# Substitutions in a minibinder against an Aeromicrobium glyoxalase

The target is a glyoxalase from Aeromicrobium.

Target sequence: MTVEEGADQRPWLDHIGFAVPDIGPAAELVMSALGGEFQRGGDNHDYGFRTAQFHLRGEVKLELLQPVDPGSDLQRFLDERGPGVHHVTFLTDDVVGLERDLTSCGYRTTGTKLDDPNWRETYLGPSQGLGTVLQFADTVLDWHTPWPGIELADVMAGALTWDGARLRR

Starting binder sequence: SEDDAEIQAELDEYLEMVDDGDFNLDDARRAFEEFKDELDERDRRFFKKALRRYDEGGSNSSEDFAFWARSALNLVLRDLRRR

Predicted structure:
Amino acid sequence: MTVEEGADQRPWLDHIGFAVPDIGPAAELVMSALGGEFQRGGDNHDYGFRTAQFHLRGEVKLELLQPVDPGSDLQRFLDERGPGVHHVTFLTDDVVGLERDLTSCGYRTTGTKLDDPNWRETYLGPSQGLGTVLQFADTVLDWHTPWPGIELADVMAGALTWDGARLRR
Amino acid sequence: SEDDAEIQAELDEYLEMVDDGDFNLDDARRAFEEFKDELDERDRRFFKKALRRYDEGGSNSSEDFAFWARSALNLVLRDLRRR
């Protein structure tokens, strides 16, 4: 496999996701001490959690995840393990190719979803040697600039909802 | 500048088409060819990748396409403001 002109085909670290009981105090730490700039966030009703992403220096993001459904897997994570790293996300130009490379090396992928042209993804579970969930994705959306017209306060009020990779009021 | 104002007016027209539901893949290809030199390298690659993916006919809805289109046109605006 040859490297195409003008492209580095290696995946890159997009964000580290932390499970927290409450985004509010956690966001104050991120913004005040770590220089985080709010990027986007909202409620994921399919999985019962609320997210907020913050851009840190060096094009890395930190994501905070708070349960909003007491029955959610995220609430179970908090009950069993307390706050902590929930997942790490890498972006790539071609997640289908990456998934194929992972399986050819003997890793078992899970949660593969390829039907949303704006966001395609696959995962490695914690047992695959790194001890946390690794998310791999590709996107055709601008994932590196703040979402226009929203603020962290909107997220904290529950005013925003994820619909796939789209954020809507 | 005069060129920037003309580019802005054309982008505003395309964004209106997106909001009205009148922006299709051929429009996106035209916009790319018209504005590709205004995009920085990273943004140009994202726009081009998206055109290829939508051209290949994957599962998509008009809402997914419109959402992408608005994002892509705003990348042109952002890159225009940065130079």
């Amino acid at each position: 496999m040859t490297v195409e002109e003008g492209a580095d085909q290696r995946p890159w670290l997009d964000h580290i996701g932390f499970a927290v009981p409450d985004i509010g105090p956690a966001a104050e730490l991120v913004m005040s001490a770590l220089g985080g700039e709010f990027q986007r966030g909202g409620d994921n009703h399919d999985y019962g959690f609320r997210t907020a992403q913050f851009h840190l220096r060096g094009e890395v993001k930190l994501e905070l995840l708070q349960p909003v459904d007491p029955g959610s897997d995220l609430q179970r994570f908090l009950d069993e393990r307390g706050p902590g790293v929930h997942h790490v996300t890498f972006l790539t130009d071609d997640v289908v190719g990456l998934e194929r490379d992972l399986t050819s090396c003997g890793y078992r992928t899970t949660g593969t979803k390829l039907d949303d042209p704006n966001w395609r993804e696959t995962y490695l579970g914690p047992s695959q040697g790194l001890g946390t969930v690794l998310q791999f994705a590709d996107t055709v959306l601008d994932w590196h600039t703040p979402w226009p017209g929203i603020e962290l306060a909107d997220v904290m009020a529950g005013a925003l909802t994820w619909d796939g990779a789209r954020l809507r009021r | 500048s005069e060129d920037d104002a003309e580019i802005q007016a054309e982008l505003d027209e395309y964004l209106e088409m997106v909001d009205d539901g009148d922006f299709n893949l051929d429009d996106a290809r035209r916009a790319f060819e018209e504005f590709k030199d205004e995009l920085d390298e990273r943004d140009r690659r994202f726009f081009k990748k998206a055109l290829r993916r939508y051209d290949e006919g994957g599962s998509n809805s008009s809402e997914d396409f419109a959402f992408w289109a608005r994002s892509a046109l705003n990348l042109v605006l952002r890159d225009l403001r940065r130079r």

All structures and outcomes here come from computational prediction, and none has been tested experimentally.

## 1. Phe67 to Tyr

What happens when the binder's Phe67, in helix 4, becomes Tyr?

Result: The variant ranks level with the starting sequence, which remains the working design. Neither can be placed reliably on the target, so we learn little about how the added hydroxyl would suit an interface.

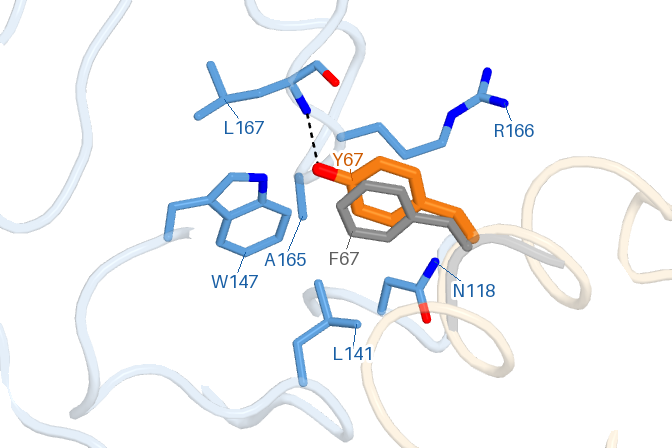
Phe67 to Tyr, with the old side chain gray, the new one orange and target residues, including Leu141, Trp147 and Arg166, blue. The close-ups each come from a single predicted structure, whose polar contacts are dashed; the description keeps to bonds found in a majority of the models.

## 2. Arg45 to Asn

How does the binder fare with Asn replacing Arg45 in helix 3?

Result: The ranking is essentially unchanged, and Arg45 stays. A long, positive side chain gives way to a short, neutral amide, but the binder's placement is uncertain with either.

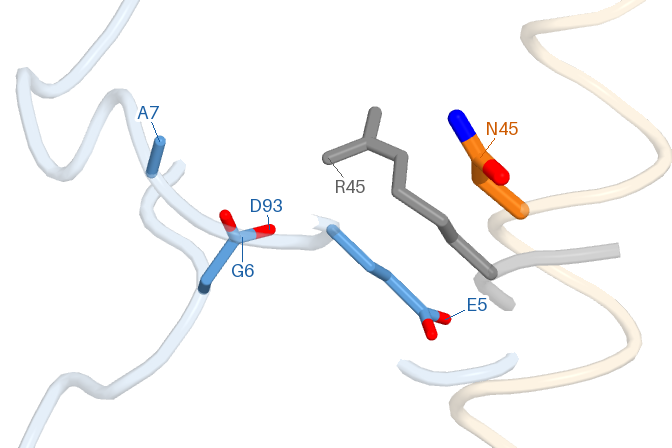
Arg45 to Asn, with target residues Glu5, Gly6, Ala7 and Asp93.

## 3. Lys49 to Phe

One turn along helix 3, what comes of changing Lys49 to Phe?

Result: This variant ranks lower and is set aside. It trades a flexible, charged side chain for a hydrophobic ring. Neither version has a dependable position on the target, so contacts cannot explain the drop.

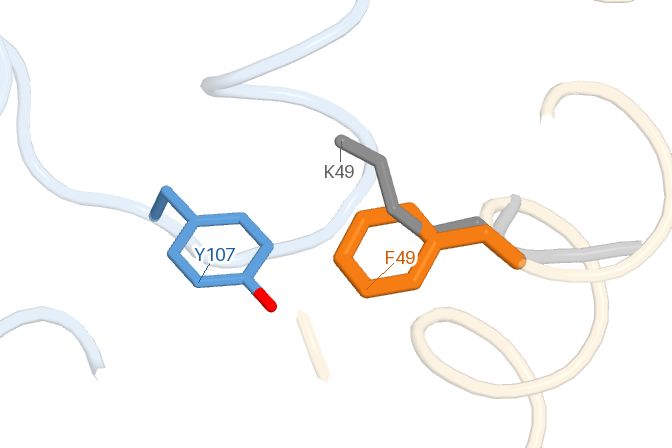
Lys49 to Phe, with the old binder overlaid on the new pose and the target's Tyr107 drawn.

## 4. Phe46 to Leu

What if Phe46, also in helix 3, becomes Leu?

Result: The variant ranks far higher and becomes the working design. Where the binder had no clear placement, it now has a defined one, with Leu46 against Val140 in a target loop. Both Phe and Leu are hydrophobic, so the likely difference is shape: a smaller, branched side chain may let the helix settle where a rigid ring would not.

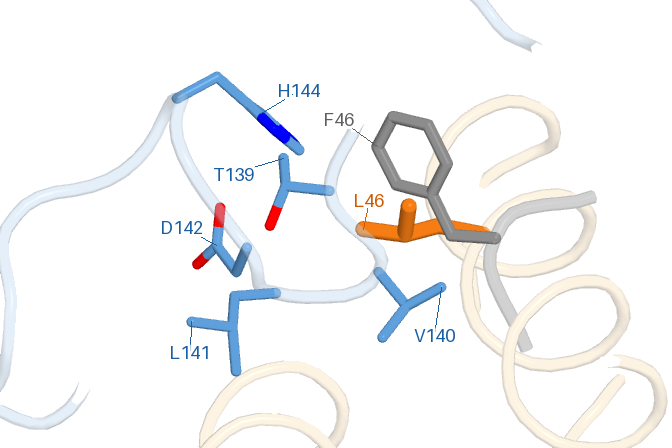
Phe46 to Leu, with the target's Thr139, Val140, Leu141, Asp142 and His144.

## 5. Leu46 to Tyr

At the same binder position, how does Tyr compare with Leu?

Result: It ranks far lower, so Leu46 is kept. Tyr46 lies against the target's His144 instead of Val140. Elsewhere, the binder's Lys49 gains a hydrogen bond to the backbone of target Thr139, while the binder's Glu63 loses touch with target Arg166. Together with the Phe result, this suggests that an aromatic ring fits poorly beside Val140.

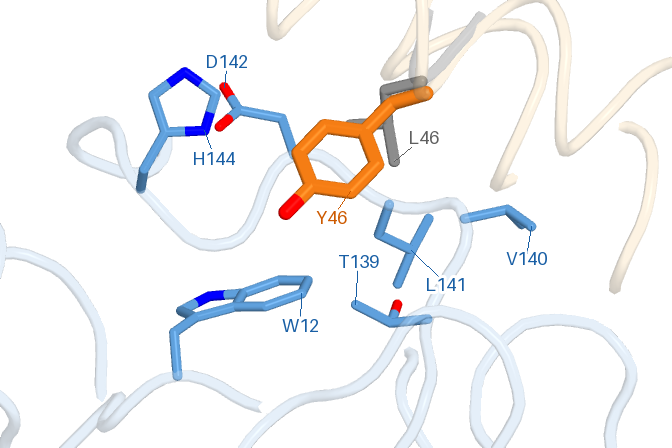
Leu46 to Tyr, with target residues including Thr139, Val140 and His144.

## 6. Ala50 to Tyr

What does Tyr do in place of Ala50 in helix 3?

Result: The ranking falls far lower, and Ala50 is retained. Its methyl group rests on the target's Val140, whereas with Tyr the binder no longer has a reliable placement. The helix probably approaches the target too closely here to make room for a large ring.

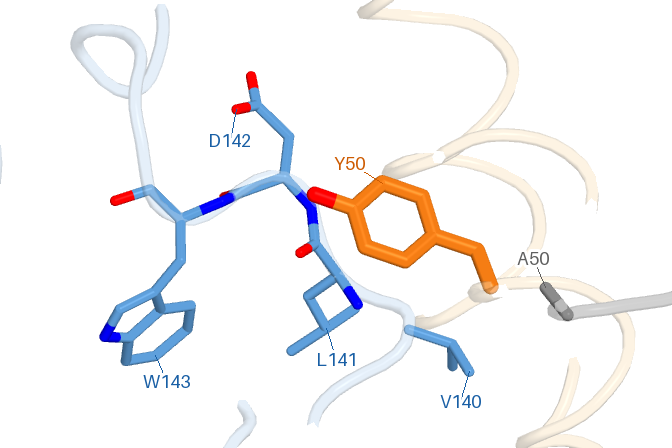
Ala50 to Tyr, overlaid on the earlier design's pose, with target residues Val140 through Trp143.

## 7. Asp64 to Tyr

Moving to helix 4, what follows when Asp64 becomes Tyr?

Result: This variant ranks far lower and is discarded. Asp64 forms a salt bridge with the target's Arg166 and a backbone hydrogen bond to Asn118, though it also sits near the like-charged Asp116. Tyr removes the charge and adds bulk, and the pose becomes uncertain. The salt bridge may be worth more than the nearby repulsion costs, but crowding could also explain the loss.

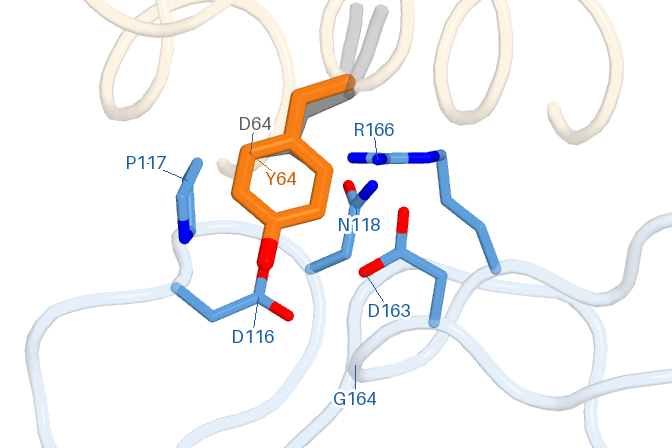
Asp64 to Tyr, overlaid on the earlier design's pose, with target residues including Asp116, Asn118 and Arg166.

## 8. Arg78 to Lys

Farther along helix 4, does it matter whether position 78 is Arg or Lys?

Result: The two rank about equally, and the working design keeps Arg. Each lies against the target's Thr145, and in the variant the binder's Arg53 also meets target Arg120. Either long, positive side chain seems adequate here.

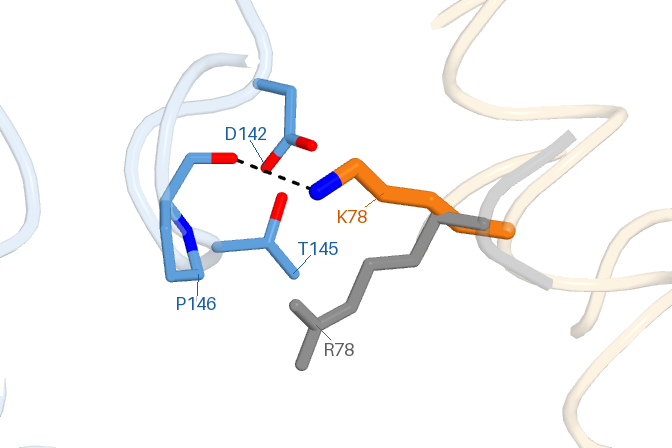
Arg78 to Lys, with the target's Asp142, Thr145 and Pro146.

## 9. Asp43 to Asn

What is the effect of changing Asp43, in helix 3, to Asn?

Result: The ranking holds steady, and Asp43 stays. Neither residue touches the target consistently in this comparison, which may be why the charge matters little. Elsewhere, the binder's Arg53 meets target Arg120, and the binder's Arg78 switches from resting on target Thr145 to hydrogen bonding with it.

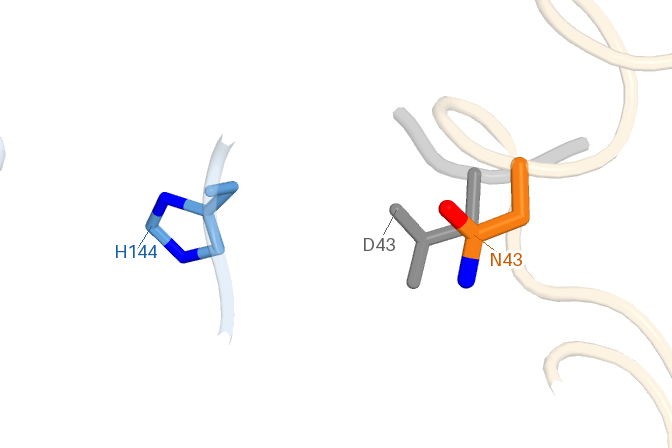
Asp43 to Asn, with the target's His144.

## 10. Leu46 to Val

Back in helix 3, what happens with Val in place of Leu46?

Result: Val ranks far lower, and Leu stays. Val46 still touches the target's Val140, but the binder's Glu63 loses its contact with target Arg166. Val is shorter and less favorable in helices, so it may fill the space less well or unsettle helix 3. With Phe and Tyr also faring poorly, the position appears to need a particular shape as well as hydrophobicity.

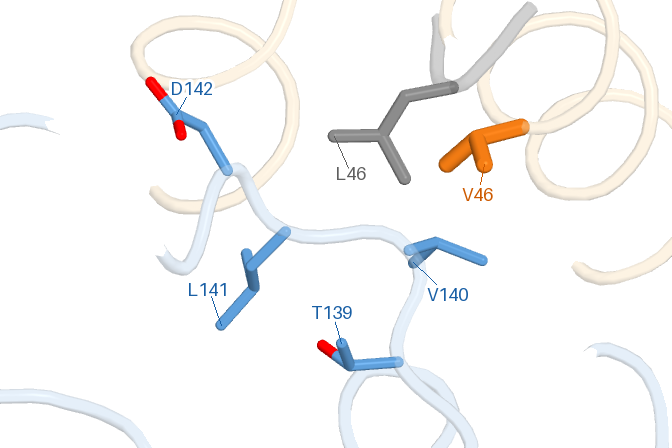
Leu46 to Val, with target residues Thr139 through Asp142.

## 11. Leu75 to Met

How does the design respond when Leu75, in helix 4, becomes Met?

Result: The variant ranks higher and takes over as the working design. Both side chains lie against the target's Asp142, and the unbranched, flexible Met may conform better to that loop. The binder's Arg53 also gains contact with target Arg120, but this happened in variants 8 and 9 without benefit, so the contacts alone do not explain the gain.

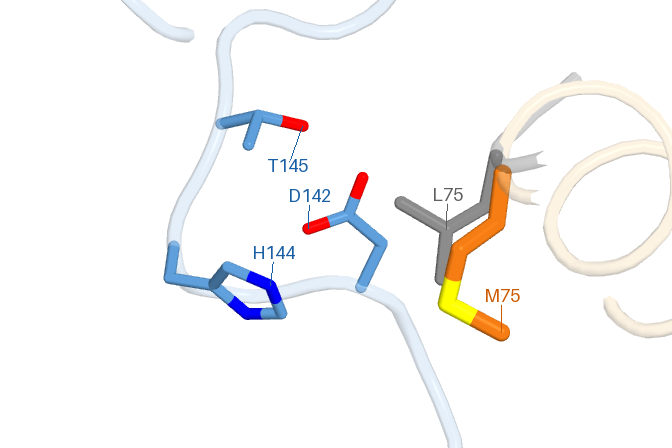
Leu75 to Met, with the target's Asp142, His144 and Thr145.

## 12. Phe67 to Gln

What does Gln do in place of Phe67 in helix 4?

Result: It ranks lower, so Phe67 remains. The ring sits against the target's Leu141, Trp147, Arg166 and Leu167. Gln still touches Leu141 and Arg166 and adds hydrogen bonds to Asn118 and the Ala165 backbone, but gives up Trp147 and Leu167.

Elsewhere, the binder's Ser71 gains contact with target Leu141. The binder's Asp43 loses a hydrogen bond to target His144, and its Asn60 and Asn74 part from target Pro117 and Pro148, respectively. New hydrogen bonds apparently cannot make up for a ring covering this largely hydrophobic patch.

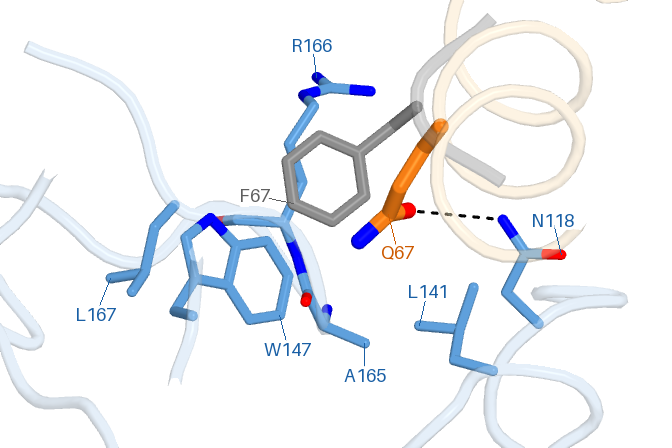
Phe67 to Gln, with the target's Asn118, Leu141, Trp147, Ala165, Arg166 and Leu167.

## 13. Ser71 to Asn

One turn along helix 4, what comes of replacing Ser71 with Asn?

Result: The variant ranks higher, and Asn71 joins the working design. Ser hydrogen bonds to the backbone of the target's Asp142. Asn keeps a bond to that backbone and also nestles against Leu141 and Asp142. The larger polar side chain probably fills the gap better, enough to outweigh the binder's Asn60 losing contact with target Pro117.

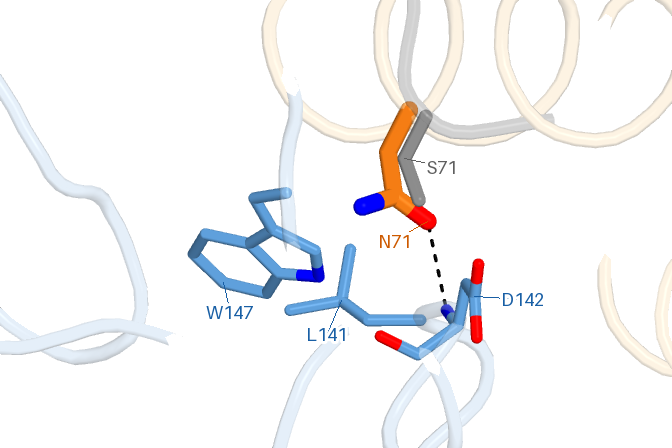
Ser71 to Asn, with the target's Leu141, Asp142 and Trp147.

## 14. Ser59 to Leu

In the binder loop before helix 4, what if Ser59 becomes Leu?

Result: The ranking hardly moves, and Ser59 is kept. Ser only grazes the target's Asp115, and Leu makes no lasting contact. The position seems too peripheral for a hydrophobic side chain to help.

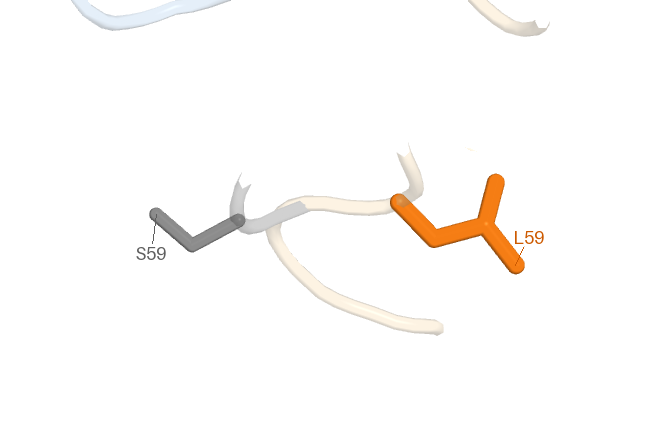
Ser59 to Leu, with the old binder overlaid on the new pose and no target residue near enough to draw.

## 15. Gly57 to Leu

In the same loop, how does Leu fare in place of Gly57?

Result: It ranks on a par with the working design, which keeps Gly. Gly57 has no regular partner on the target, while Leu57 reaches the target's Pro117, as does the binder's Asp64 in this variant. These extra contacts bring no net gain, perhaps because the loop also gives up glycine's backbone freedom.

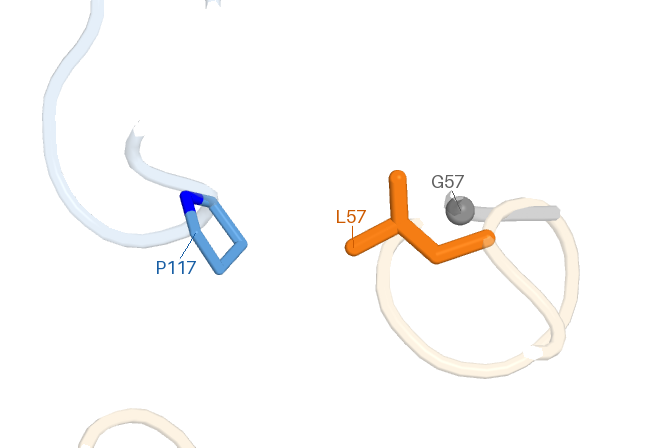
Gly57 to Leu, with the target's Pro117.

## What this target wants from a binder

The best design carries Phe46 to Leu, Leu75 to Met and Ser71 to Asn. It ranks far higher than the start, and its interface is predicted with confidence.

Final binder sequence: SEDDAEIQAELDEYLEMVDDGDFNLDDARRAFEEFKDELDERDRRLFKKALRRYDEGGSNSSEDFAFWARNALNMVLRDLRRR

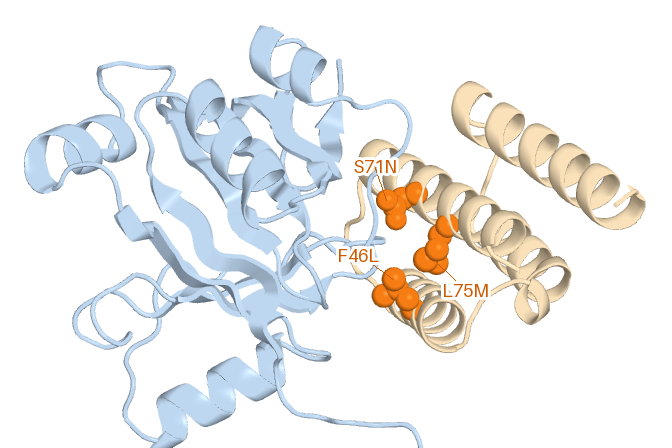
The final complex, with the target pale blue, the binder pale orange and the side chains that differ from the start as orange spheres.

The predictions favor a binder whose helices 3 and 4 fit closely around the target's loop at Val140, Leu141 and Asp142. Against Val140, they favor Leu at binder position 46 and a small residue, Ala, at 50. Helix 4 does best with aromatic Phe67 on the target's Leu141, Trp147 and Leu167 patch, Asn71 bonding to the Asp142 backbone, flexible Met75 against Asp142, and acidic Asp64 paired with Arg166.

Other modelled contacts were not tested by substitution. The binder's Trp68 covers target Val140 and Leu141, and its Tyr54 meets Pro117 and Asn118. Its Arg42 and Arg53 form salt bridges with target Glu59 and Asp138, respectively. Binder Arg78 pairs with target Asp142, although Lys served about as well there in an earlier design.

The predictions argue against Phe, Tyr or Val at binder position 46, bulky Tyr at 50 or 64, and trading the ring at 67 for Gln. Leu at loop positions 57 or 59 offers no predicted advantage.